# Mutating a nanobody against a TGS domain-containing protein

The target was a TGS domain-containing protein from a Dehalococcoidales bacterium.

Target sequence: MELTQLDDDAAEGFRAEFGITEPGLDRIIKLSYELLGLISFFTIASDEVKAWSIPKGTDALKAAGKIHSDMERGFIRAEVISYNDMVKCGSLSEAHKKGLLRLEGKSYIVQDGDVITFLFNV

Starting nanobody, numbered sequentially: QVQLVESGGGLVQAGGSLRLSCAASGSPISIYAIGWYRQAPGKQRDFLAVITTDGVTDYADSVKGRFTISRDNAKNTAYLQMNSLKVEDTAVYYCAALGSLSHPNSYWGQGTQVTVSS

Folding the sequences together gives this model.
């Protein structure tokens, strides 16, 4: 299974778990990622969830660069909610209402399941 | 595209306060995270503060505790409250609408001068 297919399956699993617009398949692919030394983070834009595979221990600056070099070069902050906080709330809407989003700098070590919005100037 | 205009700058004594405004037009400010920056003569433009569309804030260490960023989406305006001003805060202050995956371009205001006298 290629890393791109794992990322797509992880995004669909996230959407299914948390009631986002498209049913997902596979939050369970996390176990395969552990064997490869990988973690996933998610981005949401225009109701589209994307999963990104990165080595465990990758910081937010490098994670932004995985998406696009402009986001790495122009990095300001990452707005993050953890997987655990999402699960506690039961929905993205409730997590938003409860103010569980936080801002992290370049050196924040991305955690498995983080949902991230990158802010940058280019 | 959004156009940003800063106002509220001026001359103030050290220890004093100013509130800067960043008025937006052309697009709702509500869709942008807003940043404040400053540039002293001969220096690079420095990040000061950011507020997300959800109202989450963060600050550079040099201004944390003295400056407060806020937004009022109904007035299409963001603000920077500056307290306990120091001579080294003297600079041109800029607001910016920051890029994200949904809208990657950033937009800047023209700047407003803040001068802190001893």
């Amino acid at each position: 299974m290629e890393l791109t297919q794992l990322d797509d399956d992880a995004a669909e699993g996230f959407r299914a778990e948390f009631g986002i617009t498209e049913p997902g398949l596979d939050r369970i692919i996390k176990l395969s990622y552990e064997l490869l030394g990988l973690i996933s983070f998610f981005t949401i834009a225009s109701d589209e969830v994307k999963a990104w595979s990165i080595p465990k221990g990758t910081d937010a600056l490098k994670a932004a660069g995985k998406i696009h070099s402009d986001m790495e070069r122009g990095f300001i902050r990452a707005e993050v909610i953890s997987y655990n906080d999402m699960v506690k709330c039961g929905s993205l809407s409730e997590a938003h209402k409860k103010g569980l989003l936080r801002l992290e700098g370049k050196s924040y070590i991305v955690q498995d399941g983080d949902v991230i919005t990158f802010l940058f100037n280019v | 595209q959004v156009q940003l205009v800063e106002s509220g700058g001026g001359l103030v004594q050290a220890g004093g306060s100013l509130r800067l405004s960043c008025a937006a037009s052309g697009s709702p400010i509500s869709i942008y995270a807003i940043g404040w920056y400053r540039q002293a003569p001969g220096k690079q433009r420095d990040f000061l503060a950011v507020i997300t569309t959800d109202g989450v804030t963060d600050y550079a260490d040099s201004v944390k505790g003295r400056f407060t960023i806020s937004r009022d989406n109904a007035k299409n305006t963001a603000y920077l409250q500056m307290n306990s001003l120091k001579v080294e805060d003297t600079a041109v202050y800029y607001c910016a609408a920051l890029g994200s995956l949904s809208h990657p371009n950033s937009y800047w205001g023209q700047g407003t001068q803040v001068t802190v006298s001893s």

All structures and binding effects here are computed predictions, not measurements.

## Step 1: T52->K + V56->I

In the binder's CDR2, T52 hydrogen-bonded to target E79, and V56 rested against target L101, R102 and L103. Predicted affinity fell sharply relative to the starting design. No reliable pose emerged, and neither mutation could be blamed alone.

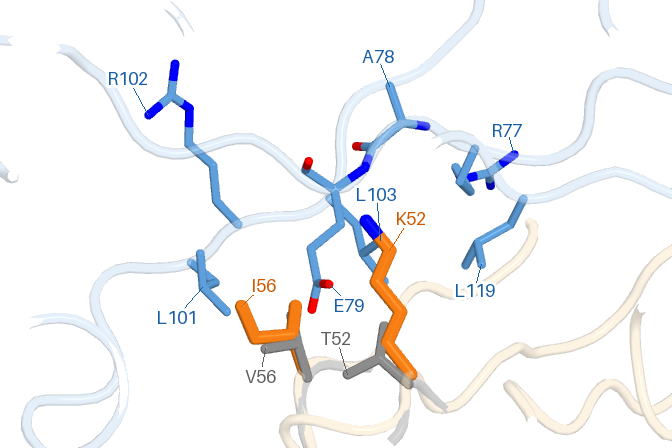
T52->K + V56->I overlaid on the earlier pose near target E79 and L103, with old side chains gray, new ones orange and target residues blue. Dashes in these pictures mark polar contacts in a single prediction; the text follows the consensus of the predictions, so the two can differ.

## Step 2: P104->T

P104 in the binder's CDR3 lay against target F120. With threonine, the modelled complex seemed far more loosely bound. Its pose was uncertain; proline's rigid ring may have held the loop in shape.

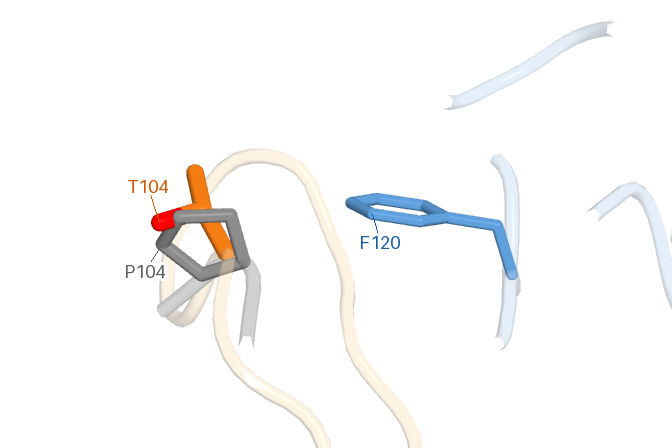
P104->T beside target F120.

## Step 3: D54->R

Binder D54, in CDR2, touched target H96 and L101 and sat near the similarly charged E79. With arginine in place, predicted binding was stronger, and this variant became the current lead. R54 formed a salt bridge with E79 and a backbone hydrogen bond to H96. Relief of charge repulsion probably helped.

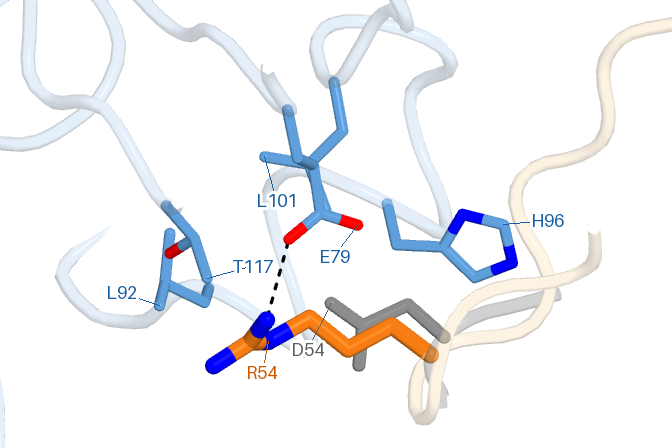
D54->R near target E79, H96 and L101.

## Step 4: V50->A + S102->F

Binder V50 (CDR2) grazed target R77, L103 and L119, while S102 (CDR3) skimmed A45 and S46. Set against the current lead, the variant was a much weaker predicted binder. It had no dependable pose, and such light original contacts did not explain the loss.

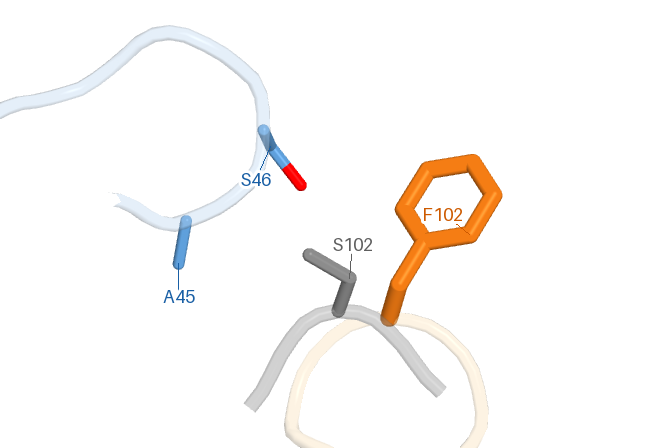
S102->F overlaid on the earlier pose near target A45 and S46.

## Step 5: V56->D

Binder V56 covered target residues L101 to L103. The short version for aspartate: likely worse binding. D56 hydrogen-bonded to target H96, but the valine's packing and the bond from binder T52 to E79 disappeared. Placing a negative charge near E79 probably added to the cost.

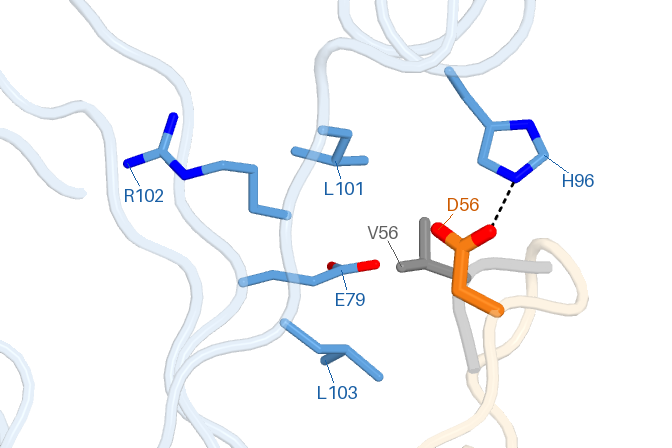
V56->D near target E79, H96 and L103.

## Step 6: T57->I + L98->D

Binder T57 (CDR2) brushed target L103, and L98 (CDR3) packed against I76. The pair was expected to weaken the complex greatly. No convincing pose was found. A charge against hydrophobic I76 was a plausible cause, though neither mutation was tested alone.

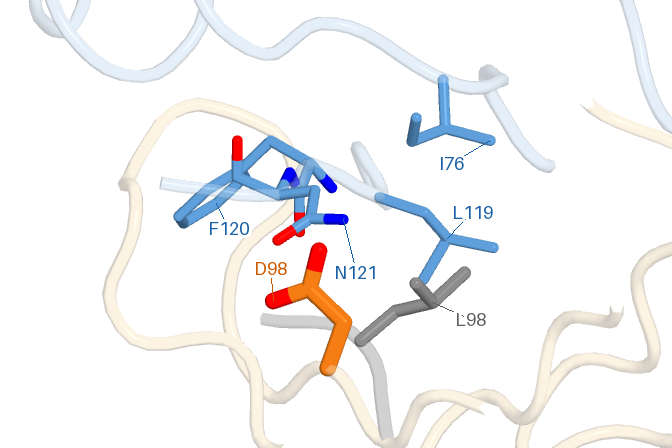
L98->D overlaid on the earlier pose near target I76.

## Step 7: G99->A + S102->A

In the binder's CDR3, G99 shared a backbone-to-backbone hydrogen bond with target F120, and S102 lightly touched A45 and S46. Predicted affinity increased, and both mutations joined the current lead. A99 kept the bond and added packing against F120, while A102 only grazed A45. The added packing may have helped, but the two contributions could not be separated.

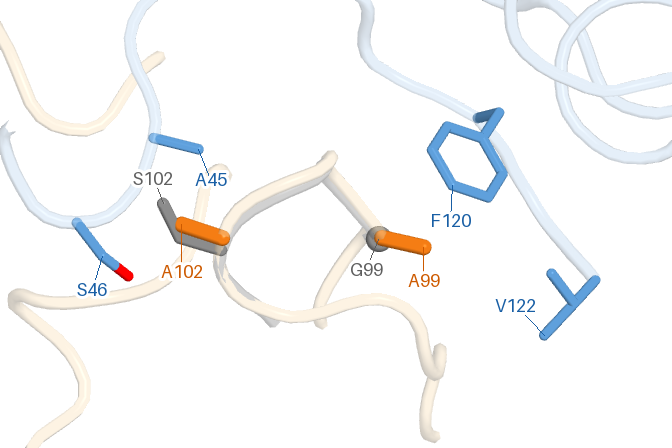
G99->A + S102->A near target A45, S46 and F120.

## Step 8: S100->R

S100 in the binder's CDR3 skirted the target strand from T117 to F120. With arginine, the modelled complex seemed more loosely bound. R100 packed against T117, so extra contact was not enough; a long, charged side chain may have fitted poorly beside this largely hydrophobic strand.

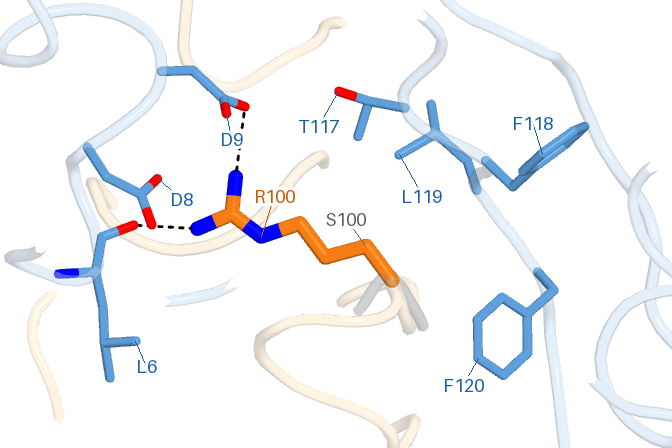
S100->R near target T117 to F120.

## Step 9: V56->T

Binder V56 still spanned target L101, R102 and L103. With threonine in place, predicted binding was weaker than for the current lead. T56 packed only on L103. Threonine is about valine's size but swaps a methyl for a hydroxyl, suggesting that this patch favored a nonpolar partner.

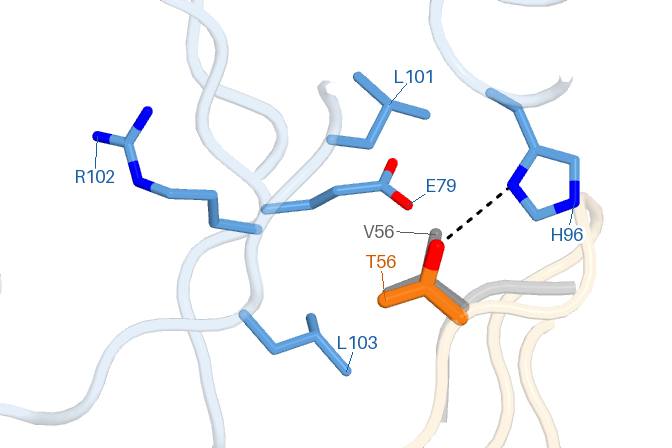
V56->T near target L101, R102 and L103.

## Step 10: T52->D + A99->T

Binder T52 hydrogen-bonded to target E79 and touched L103, while A99 nestled against F120. This variant was predicted to be a far weaker binder than the current lead. Its pose was unresolved. Repulsion between D52 and E79, crowding at position 99, or both could have been responsible.

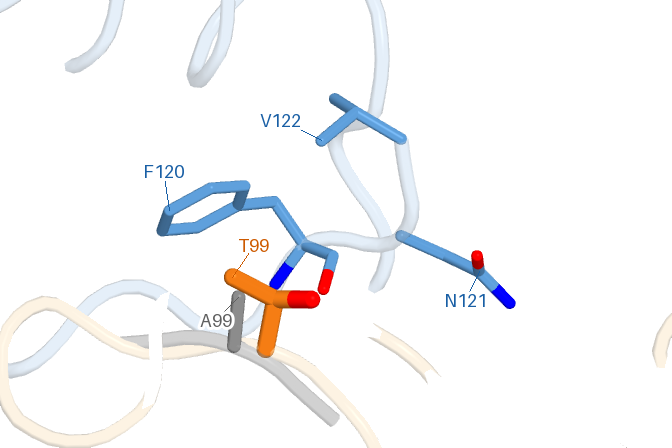
A99->T near target F120, N121 and V122.

## Step 11: A102->G + S106->Y

In the binder's CDR3, A102 brushed target A45, and S106 hydrogen-bonded to the backbone of V122. In short, the pair likely worsened binding. Y106 also bonded to that backbone and added packing on N121 and V122, while G102 grazed A45 and S46. These contacts did not account for the decline.

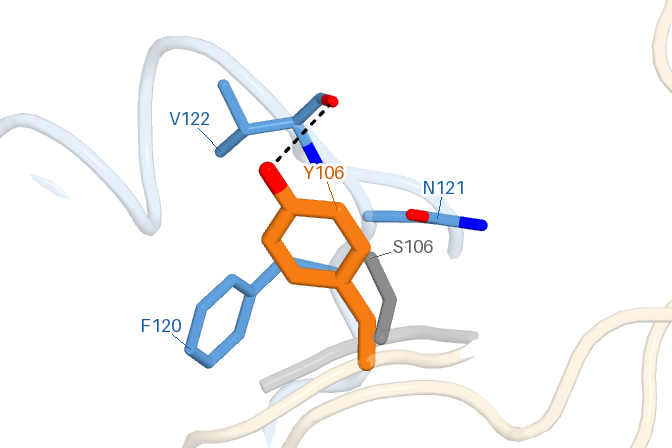
S106->Y near target N121 and V122.

## Step 12: A99->H

Binder A99 met target F120 through both packing and a backbone hydrogen bond. Histidine was expected to weaken the complex severely. The variant could not be placed reliably. With the backbones so close, there was probably too little room for a ring.

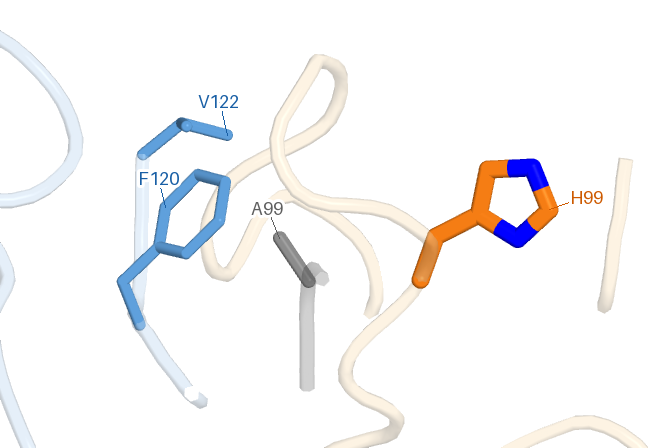
A99->H overlaid on the earlier pose near target F120 and V122.

## Step 13: V56->H

Binder V56 lay across target L101 to L103. With histidine, predicted affinity dropped steeply. H56 packed on target H96, R102 and L103 and hydrogen-bonded to the L101 backbone, so lost contact was no obvious explanation. As with aspartate and threonine, a more polar side chain seemed ill-suited to the target's leucines.

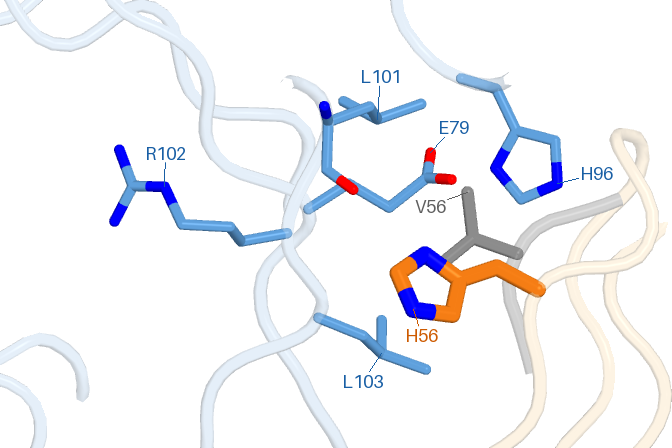
V56->H near target H96 and L101 to L103.

## Step 14: R54->A

In the current lead, binder R54 touched target L92, H96 and L101 and kept its backbone bond to H96, but no longer showed the E79 salt bridge. With alanine, the modelled complex seemed more tightly bound, and the mutation was carried forward. A54 only grazed target E79, H96 and L101, while binder V56 gained packing on H96. This suggested that the earlier gain came from removing aspartate more than from adding arginine.

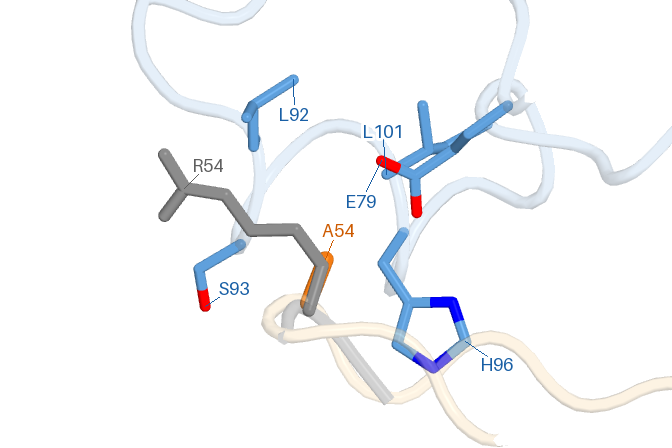
R54->A near target E79, H96 and L101.

## Step 15: A102->Y

Binder A102 made glancing contact with target A45 and S46. With tyrosine in place, predicted binding was weaker. Y102 packed on both residues, but binder Y37 lost a hydrogen bond to target N121, and S106 lost its bond to V122. Binder S106 and W108 gained contacts with N121 instead. The bulky ring may have shifted the binder's fit.

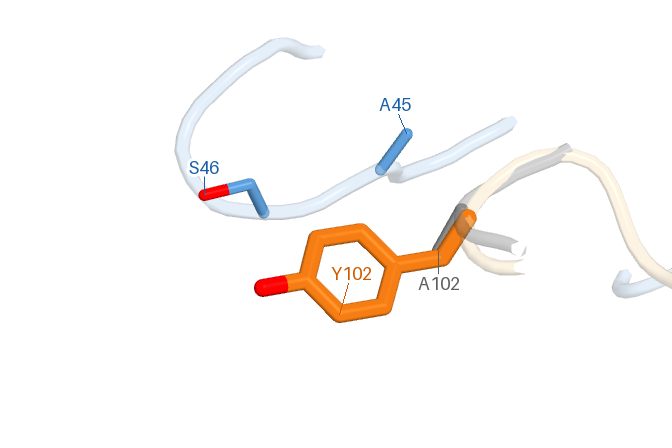
A102->Y beside target A45 and S46.

## Step 16: L101->V

The binder's L101, in CDR3, packed against target T43, I67 and M71. Set against the current lead, the valine variant was a weaker predicted binder. V101 packed only on M71, although binder W108 gained contact with target N121. Valine was probably too short to fill the site.

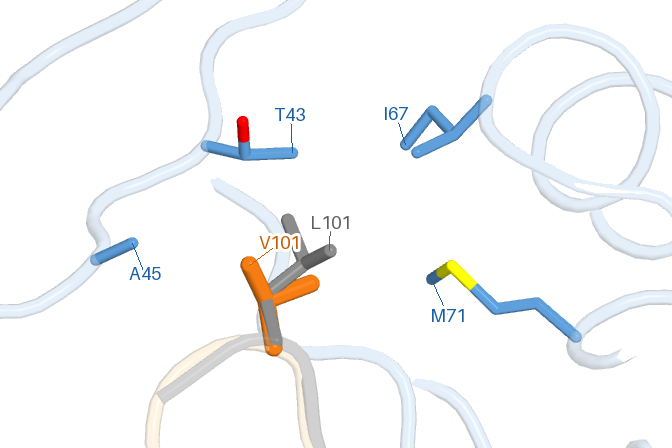
L101->V near target T43, I67 and M71.

## The final design

The best design came from step 14 and differed from the start by D54->A + G99->A + S102->A. It was predicted to bind far better than the starting nanobody, with a confidently modelled interface.

Final sequence: QVQLVESGGGLVQAGGSLRLSCAASGSPISIYAIGWYRQAPGKQRDFLAVITTAGVTDYADSVKGRFTISRDNAKNTAYLQMNSLKVEDTAVYYCAALASLAHPNSYWGQGTQVTVSS

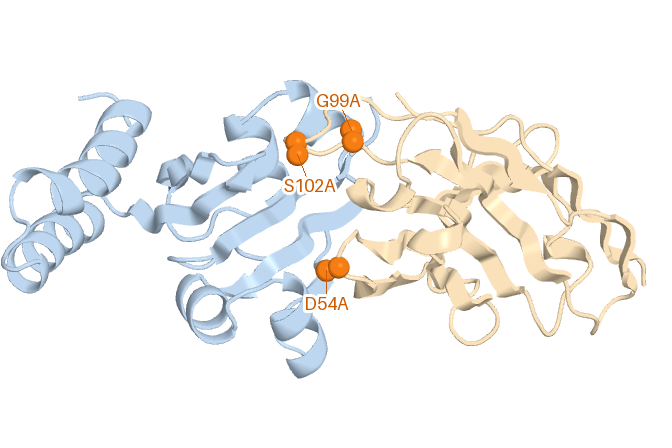
The final complex, with the target pale blue, the binder pale orange and the mutated side chains as orange spheres.

## What this target wants from a binder

The predictions favored nonpolar side chains of the right size: binder V56 across target H96 and L101 to L103, and binder L101 reaching T43, I67 and M71. At target F120, they favored binder P104 and a small residue at 99 that kept the backbone hydrogen bond. Alanine was the best option tried at binder 54 and, as part of a pair, was also favored at 102.

Polar contacts framed this packing: binder T52 with target E79, G55 with H96, D58 with R77, Y37 with N121, and S106 with V122. Binder A33, F47 and L98 covered target L119, R77 and I76. None of these binder residues was mutated alone, so their individual importance remained uncertain.

The predictions argued against negative charge near target E79, polar replacements at binder 56, a shorter side chain at 101, and bulk at 99, 100 or 102. New contacts alone were a poor guide to predicted affinity.